# Nanobody substitutions against translation initiation factor IF-1

The target is translation initiation factor IF-1 from Candidatus Absconditabacteria, possibly one domain of the protein, and the binder is a nanobody. Structures and changes in binding are all computed by structure prediction, not measured.

Target sequence: MSNQDAIVVEGVVEKILGGGDYQIKIDDMDMVVKAYASGKIKKNNIKIIEGDRVQVELNEYDPQKGRIIYRSNISK

Starting nanobody: EVQLVESGGGLVQPGGSLRLSCTASGMTNRILLMGWYRQAPGNQRELAATIFRAGIILYADSVKGRFTISRDKNTVYLQMNSLKPEDTAVYYCHLLFKLGPYGNEFYWGQGTQVTVSS

Backbone model:
């Protein structure tokens, strides 16, 4: 519902930063963001590792930070 | 369909200035961000500057303080001051367009050459 203000982009996990944060390289933007796993990701015990493809919800008011909302099973 | 038209490139001496502009055809309320990327010979395309719909601006470290991005409705501008030879590149206008509830789409201009040489 709140997605009207959200920018949802795809990217690849470049690095696990510790403290629950991940460094994500965003496709087609040459932009690196710091993101945390959403509560749904954590509740479902979805482990995120380097190389995983993810969907990241950016806030247009703080776009270098985001929230991982989906992990694809098709990794590279 | 969104179309992007860039202008303002050219040849300039080091220390000089250029102003790029880019106009998008289409609905402004669906444009989530606009910006410029650049690609120098032998390099990958890289972000120079982007401006988000909410007004947040991101600059590459290499251009911060020298370039200024601004937006007026469907038109985004890049004022490039204190130009250096390493700024030589093709500059691409870029936008992210909200394509209804089912996703976003990136659009790219054809590019405009900026050459900084004595």
């Amino acid at each position: 519902m709140s997605n009207q203000d959200a920018i949802v982009v795809e990217g690849v996990v470049e690095k696990i930063l510790g403290g629950g944060d991940y460094q994500i390289k965003i496709d087609d933007m040459d932009m690196v963001v710091k993101a945390y796993a959403s509560g749904k990701i954590k509740k479902n015990n979805i482990k995120i590792i380097e190389g995983d493809r993810v969907q990241v919800e950016l806030n247009e008011y703080d776009p270098q930070k985001g929230r991982i909302i989906y992990r694809s099973n098709i990794s590279k | 369909e969104v179309q992007l038209v860039e202008s303002g490139g050219g040849l300039v001496q080091p220390g000089g200035s250029l102003r790029l502009s880019c106009t998008a055809s289409g609905m402004t309320n669906r444009i989530l961000l606009m910006g410029w990327y650049r690609q120098a010979p032998g390099n990958q395309r890289e972000l120079a500057a982007t401006i988000f719909r909410a007004g947040i601006i991101l600059y590459a470290d290499s251009v911060k303080g020298r370039f200024t991005i601004s937006r007026d409705k469907n038109t985004v501008y890049l004022q490039m001051n204190s130009l250096k030879p390493e700024d030589t590149a093709v500059y691409y206008c870029h936008l992210l367009f909200k394509l209804g509830p089912y996703g976003n789409e990136f659009y790219w201009g054809q590019g405009t050459q900026v050459t900084v040489s004595s």

Numbering runs sequentially along each chain, without an antibody scheme. In the starting design, CDR2 covers a target loop: the binder's R53 forms a salt bridge with E60, while F52, A54, I56 and L58 spread over E60, Y61, P63 and Q64. The binder's L32 and F52 touch target I7 on a strand, and N104 hydrogen-bonds to the backbone of neighbouring V8. Framework Y37 and L47, with F106 of CDR3, meet the target's D28–D30 loop.

Each variant is compared with the reference, the best design so far, which begins as the starting nanobody.

## 1. A54M

A54M in CDR2 leaves predicted affinity about the same. The alanine rests against target E60, whereas the longer methionine only grazes it. The binder's F52 and L58 gain contact with target M31, but the rearrangement brings no net benefit, and A54 stays.

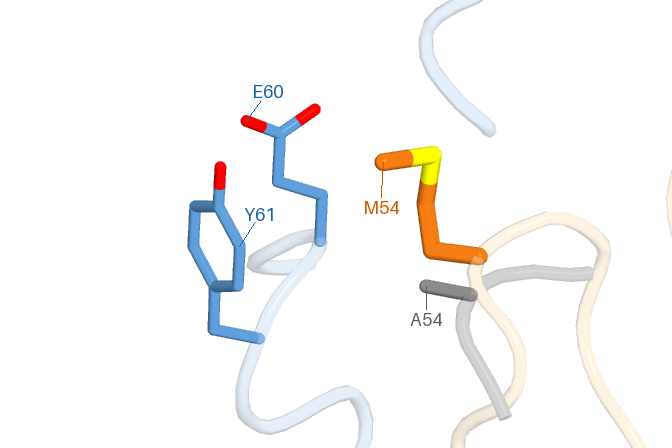
A54M beside target E60 and Y61, with the old side chain gray, the new one orange and target residues blue. Each close-up shows one of several predicted models, with close polar atoms joined by dashes; the text counts only contacts that most of the models share.

## 2. F106K

F106K in CDR3 is predicted to be tolerated, without a gain. The phenylalanine lies against target D28 and M29. Lysine makes a salt bridge with D28 but gives up M29, and the binder's L47 loses its backbone hydrogen bond to target D30. The new charge pair may merely offset those losses, and the reference stands.

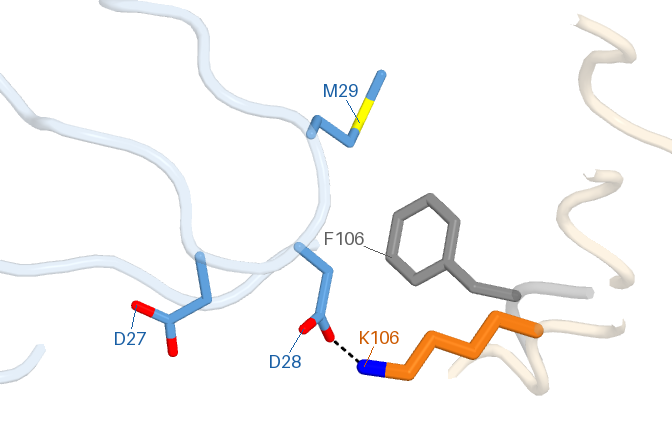
F106K with target D27, D28 and M29.

## 3. F106R

With F106R, the modelled interface is essentially unchanged. Arginine keeps the contact with target M29, drops the one with D28 and forms no salt bridge. A positive charge here seems to offer little despite the acidic loop nearby, so F106 remains.

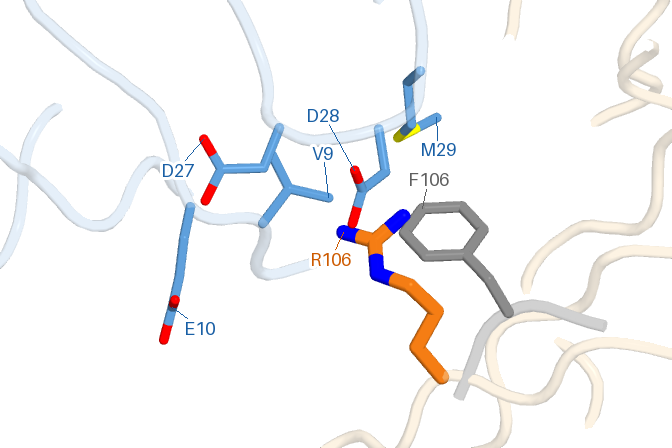
F106R with target V9, E10, D27, D28 and M29.

## 4. I56L

The modelled interaction gets weaker with I56L in CDR2. Isoleucine sits against target Y61 and P63, but the leucine variant has no reliable docked arrangement from which to read contacts. The two side chains are isomers, so the position of the branch may matter more than greasiness alone. I56 is retained.

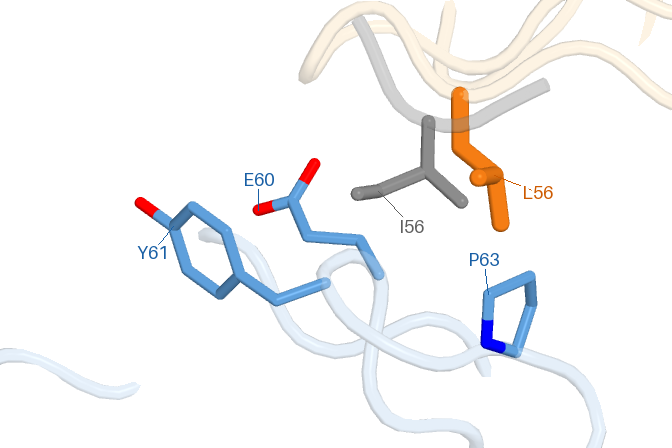
I56L with target E60, Y61 and P63.

## 5. F106H

Predicted affinity is much higher with F106H. Histidine keeps phenylalanine's contact with target M29 and lets go of D28. Elsewhere, the binder's L47 settles against target D30, and F52 and L58 reach M31.

A smaller, more polar ring may suit the edge of this acidic loop and let the binder seat more closely. The contacts do not fully explain the size of the gain, since arginine also touches M29 and the M31 contacts also appear with A54M. The F106H variant becomes the reference.

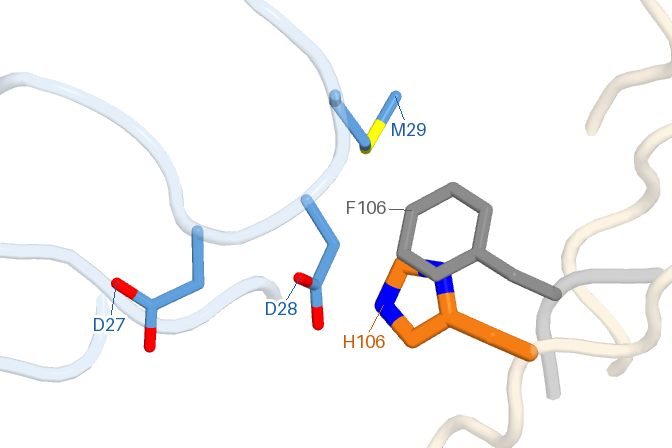
F106H with target D27, D28 and M29.

## 6. L32Y

L32Y in CDR1 is predicted to be damaging. Leucine touches only target I7, while tyrosine extends across D5, A6 and I7. The wider coverage evidently does not pay, perhaps because the ring or its hydroxyl is awkward to accommodate. The substitution is dropped.

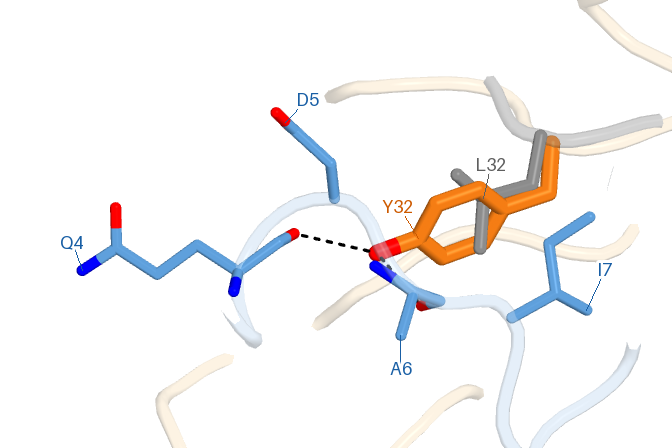
L32Y with target Q4, D5, A6 and I7.

## 7. L32I

The modelled interface deteriorates with L32I. Both residues contact target I7, so the contacts do not explain the difference. Branching next to the backbone may fit this CDR1 position less well. The reference keeps L32.

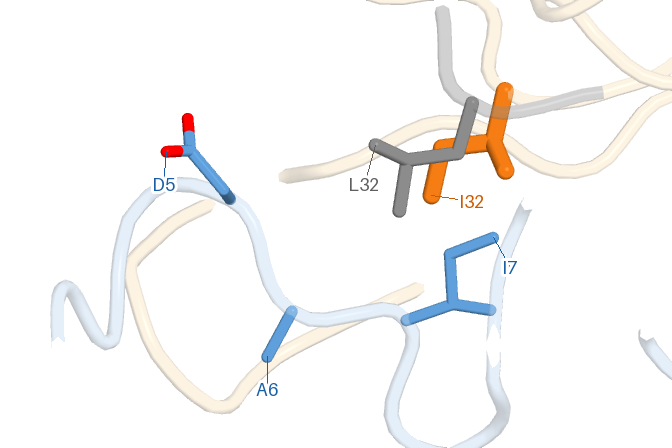
L32I with target D5, A6 and I7.

## 8. K98R

K98R in CDR3 makes little difference to predicted affinity. In the reference, lysine touches target Q4 and hydrogen-bonds to the backbone of A6. Arginine still touches Q4 but bonds to the backbone of N3 instead. This looks like an even exchange near the target's N-terminus, and it is not carried forward.

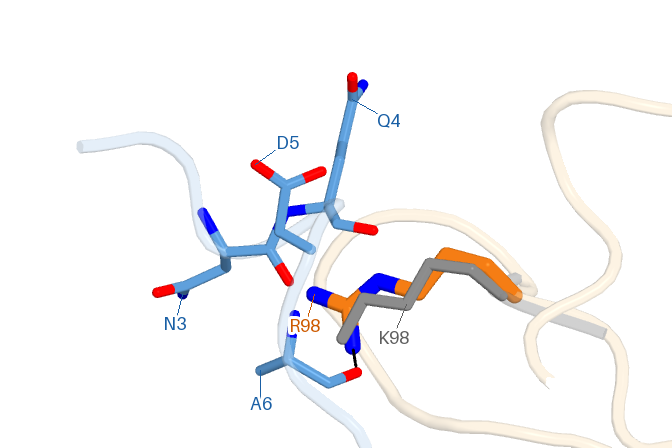
K98R with target N3, Q4, D5 and A6.

## 9. L32F

The modelled interaction gets much stronger with L32F. Where leucine meets only target I7, phenylalanine spans D5, A6, I7 and E60, linking the N-terminal segment to the loop under CDR2. The binder's R53 moves its hydrogen bond from the backbone of target D5 to that of Q4 and lies against E60. The backbone of binder A54 also gains a hydrogen bond to E60.

Tyrosine covers D5 to I7 too, but without the E60 contact. Since the two differ only by a hydroxyl, this site probably suits a ring with a nonpolar tip. L32F joins F106H in the reference.

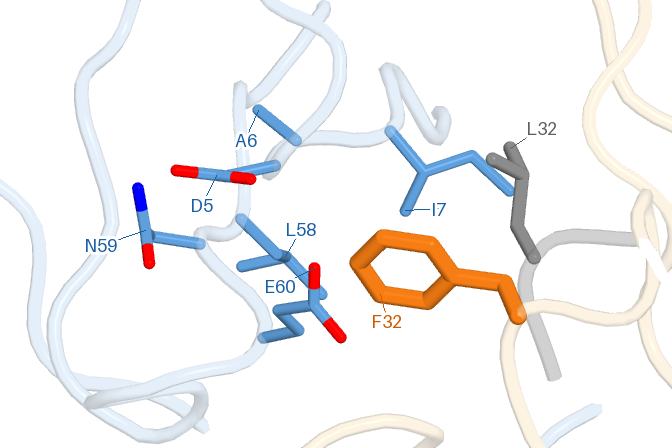
L32F with target D5, A6, I7, L58, N59 and E60.

## 10. K98R

Made again with F32 in place, K98R gives lower predicted affinity. Lysine now hydrogen-bonds to the backbone of both target N3 and A6 and touches I7. Arginine preserves all of this and adds Q4, while the binder's Y102 gains target V8. However, binder F32 loses target D5, and binder P101 loses target S2.

The bulkier side chain may disturb how the target's N-terminus lies against the new ring, which would explain why the same substitution is neutral beside L32. K98 stays.

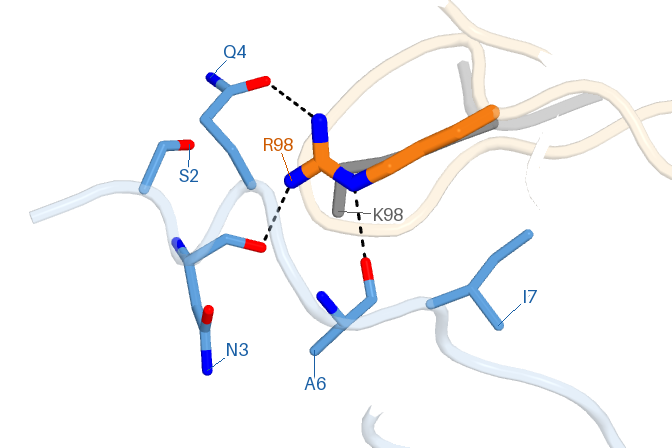
K98R with target S2, N3, Q4, A6 and I7.

## 11. A54G

A54G lowers predicted affinity. In this reference, alanine nestles against target E60 and Y61 and hydrogen-bonds to E60 through its backbone. Glycine loses that bond and only skims both residues. Binder F32 trades target D5 for N59, and P101 again leaves S2. Removing the methyl group probably costs packing and loosens the CDR2 turn, so alanine is kept.

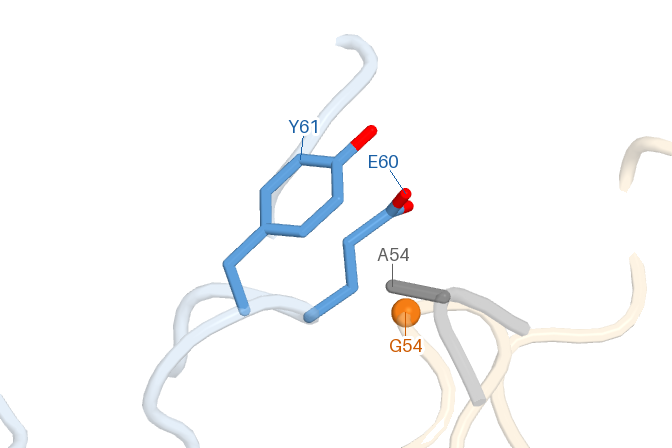
A54G with target E60 and Y61.

## 12. F52D

F52D in CDR2 is predicted to be severely damaging. The phenylalanine ring lies against target M31 and P63, both nonpolar, and the aspartate variant cannot be placed on the target with confidence. A likely cause is the loss of a broad hydrophobic surface, compounded by a negative charge near an already acidic face. F52 is retained.

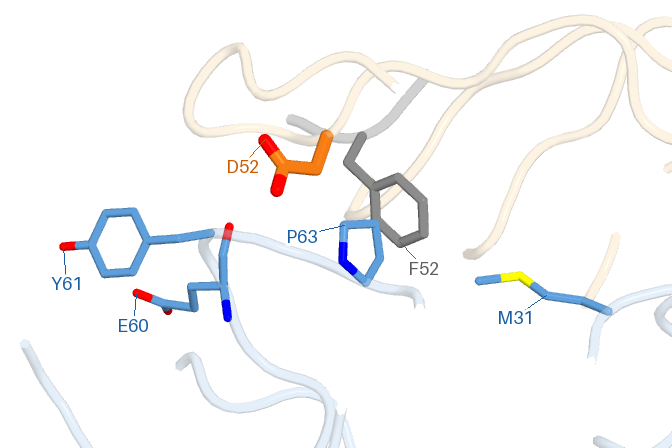
F52D with target M31, E60, Y61 and P63.

## 13. I56V

I56V is predicted to be tolerated. Valine maintains isoleucine's contacts with target Y61 and P63, although binder F52 slips away from target M31. Valine and isoleucine both branch at the beta carbon and leucine does not, which suggests that this shape matters more than length. With no gain, the reference is unchanged.

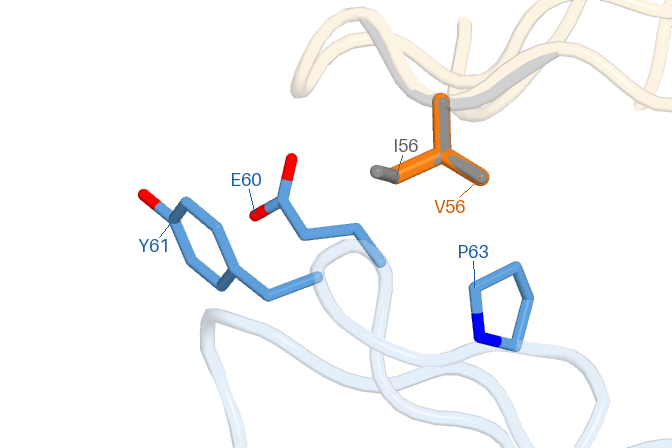
I56V with target E60, Y61 and P63.

## 14. Y102R

Predicted affinity holds steady with Y102R in CDR3. Tyrosine leans on target I69, whereas arginine lies against V8 and hydrogen-bonds to Q55. Binder P101 loses target S2, so that loss is not always accompanied by a penalty. The new contacts seem to balance the old, and Y102 stays.

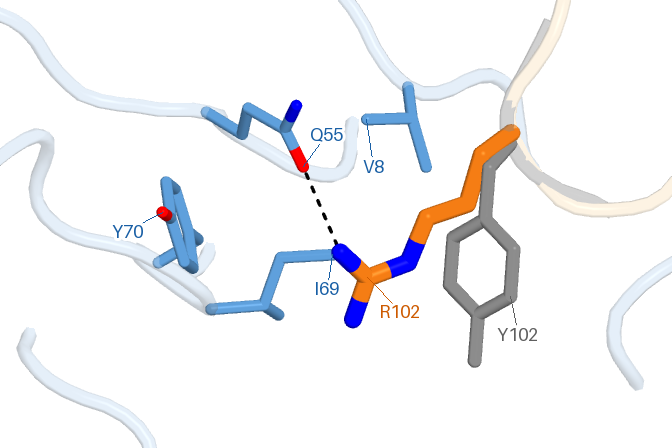
Y102R with target V8, Q55, I69 and Y70.

## 15. N104S

With N104S in CDR3, the modelled interaction weakens. Serine, like asparagine, touches target I7 and hydrogen-bonds to the backbone of V8. The visible losses lie elsewhere: binder L96 parts from target M29, and P101 from S2. The shorter side chain may keep its bond only by shifting CDR3, and it is not adopted.

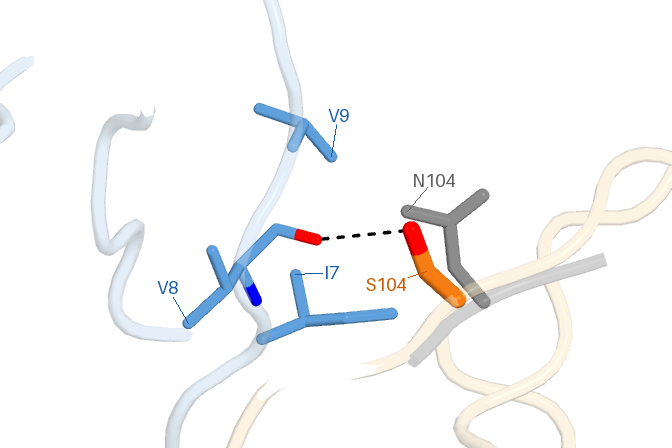
N104S with target I7, V8 and V9.

## 16. Y102I

The modelled interface neither improves nor deteriorates appreciably with Y102I. Isoleucine exchanges tyrosine's contact with target I69 for one with V8, another nonpolar strand residue. Aromatic, charged and aliphatic side chains all fare alike here, suggesting a permissive position. The reference stands.

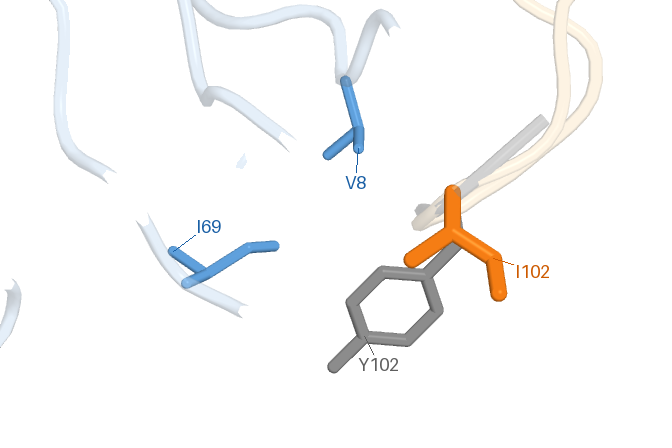
Y102I with target V8 and I69.

## The resulting design

The best design carries L32F and F106H. Its modelled interface is confident, and its predicted affinity is much higher than that of the starting nanobody.

Final nanobody: EVQLVESGGGLVQPGGSLRLSCTASGMTNRIFLMGWYRQAPGNQRELAATIFRAGIILYADSVKGRFTISRDKNTVYLQMNSLKPEDTAVYYCHLLFKLGPYGNEHYWGQGTQVTVSS

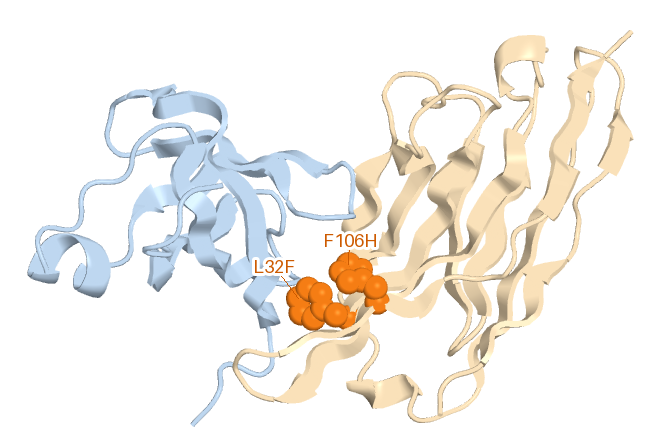
The whole final complex, with the target pale blue, the binder pale orange and the substituted side chains F32 and H106 as orange spheres.

## What this target wants from a binder

The predictions favor nonpolar packing around target I7, M29, M31 and P63, supported by hydrogen bonds to exposed target backbone. At binder position 32, they favor phenylalanine, bridging target D5–I7 and E60. At 106, they favor histidine against target M29, while lysine and arginine offer nothing over phenylalanine.

In CDR2, the favored pattern is a hydrophobic ring at 52 over target M31 and P63, and a beta-branched residue at 56 against Y61 and P63. Alanine suits 54, beside the salt bridge from binder R53 to target E60. In CDR3, K98 and N104 hold the target's N-terminal backbone, while 102 accepts varied chemistry. The framework's Y37 and L47 bond to target M29 and D30, though neither is varied here.

The predictions argue most strongly against aspartate at 52. They also disfavor tyrosine or isoleucine at 32, glycine at 54, leucine at 56, serine at 104, and arginine at 98 once F32 is present. Extra contacts alone are a poor guide on this surface, where a hydroxyl or a shifted branch can change the predicted outcome.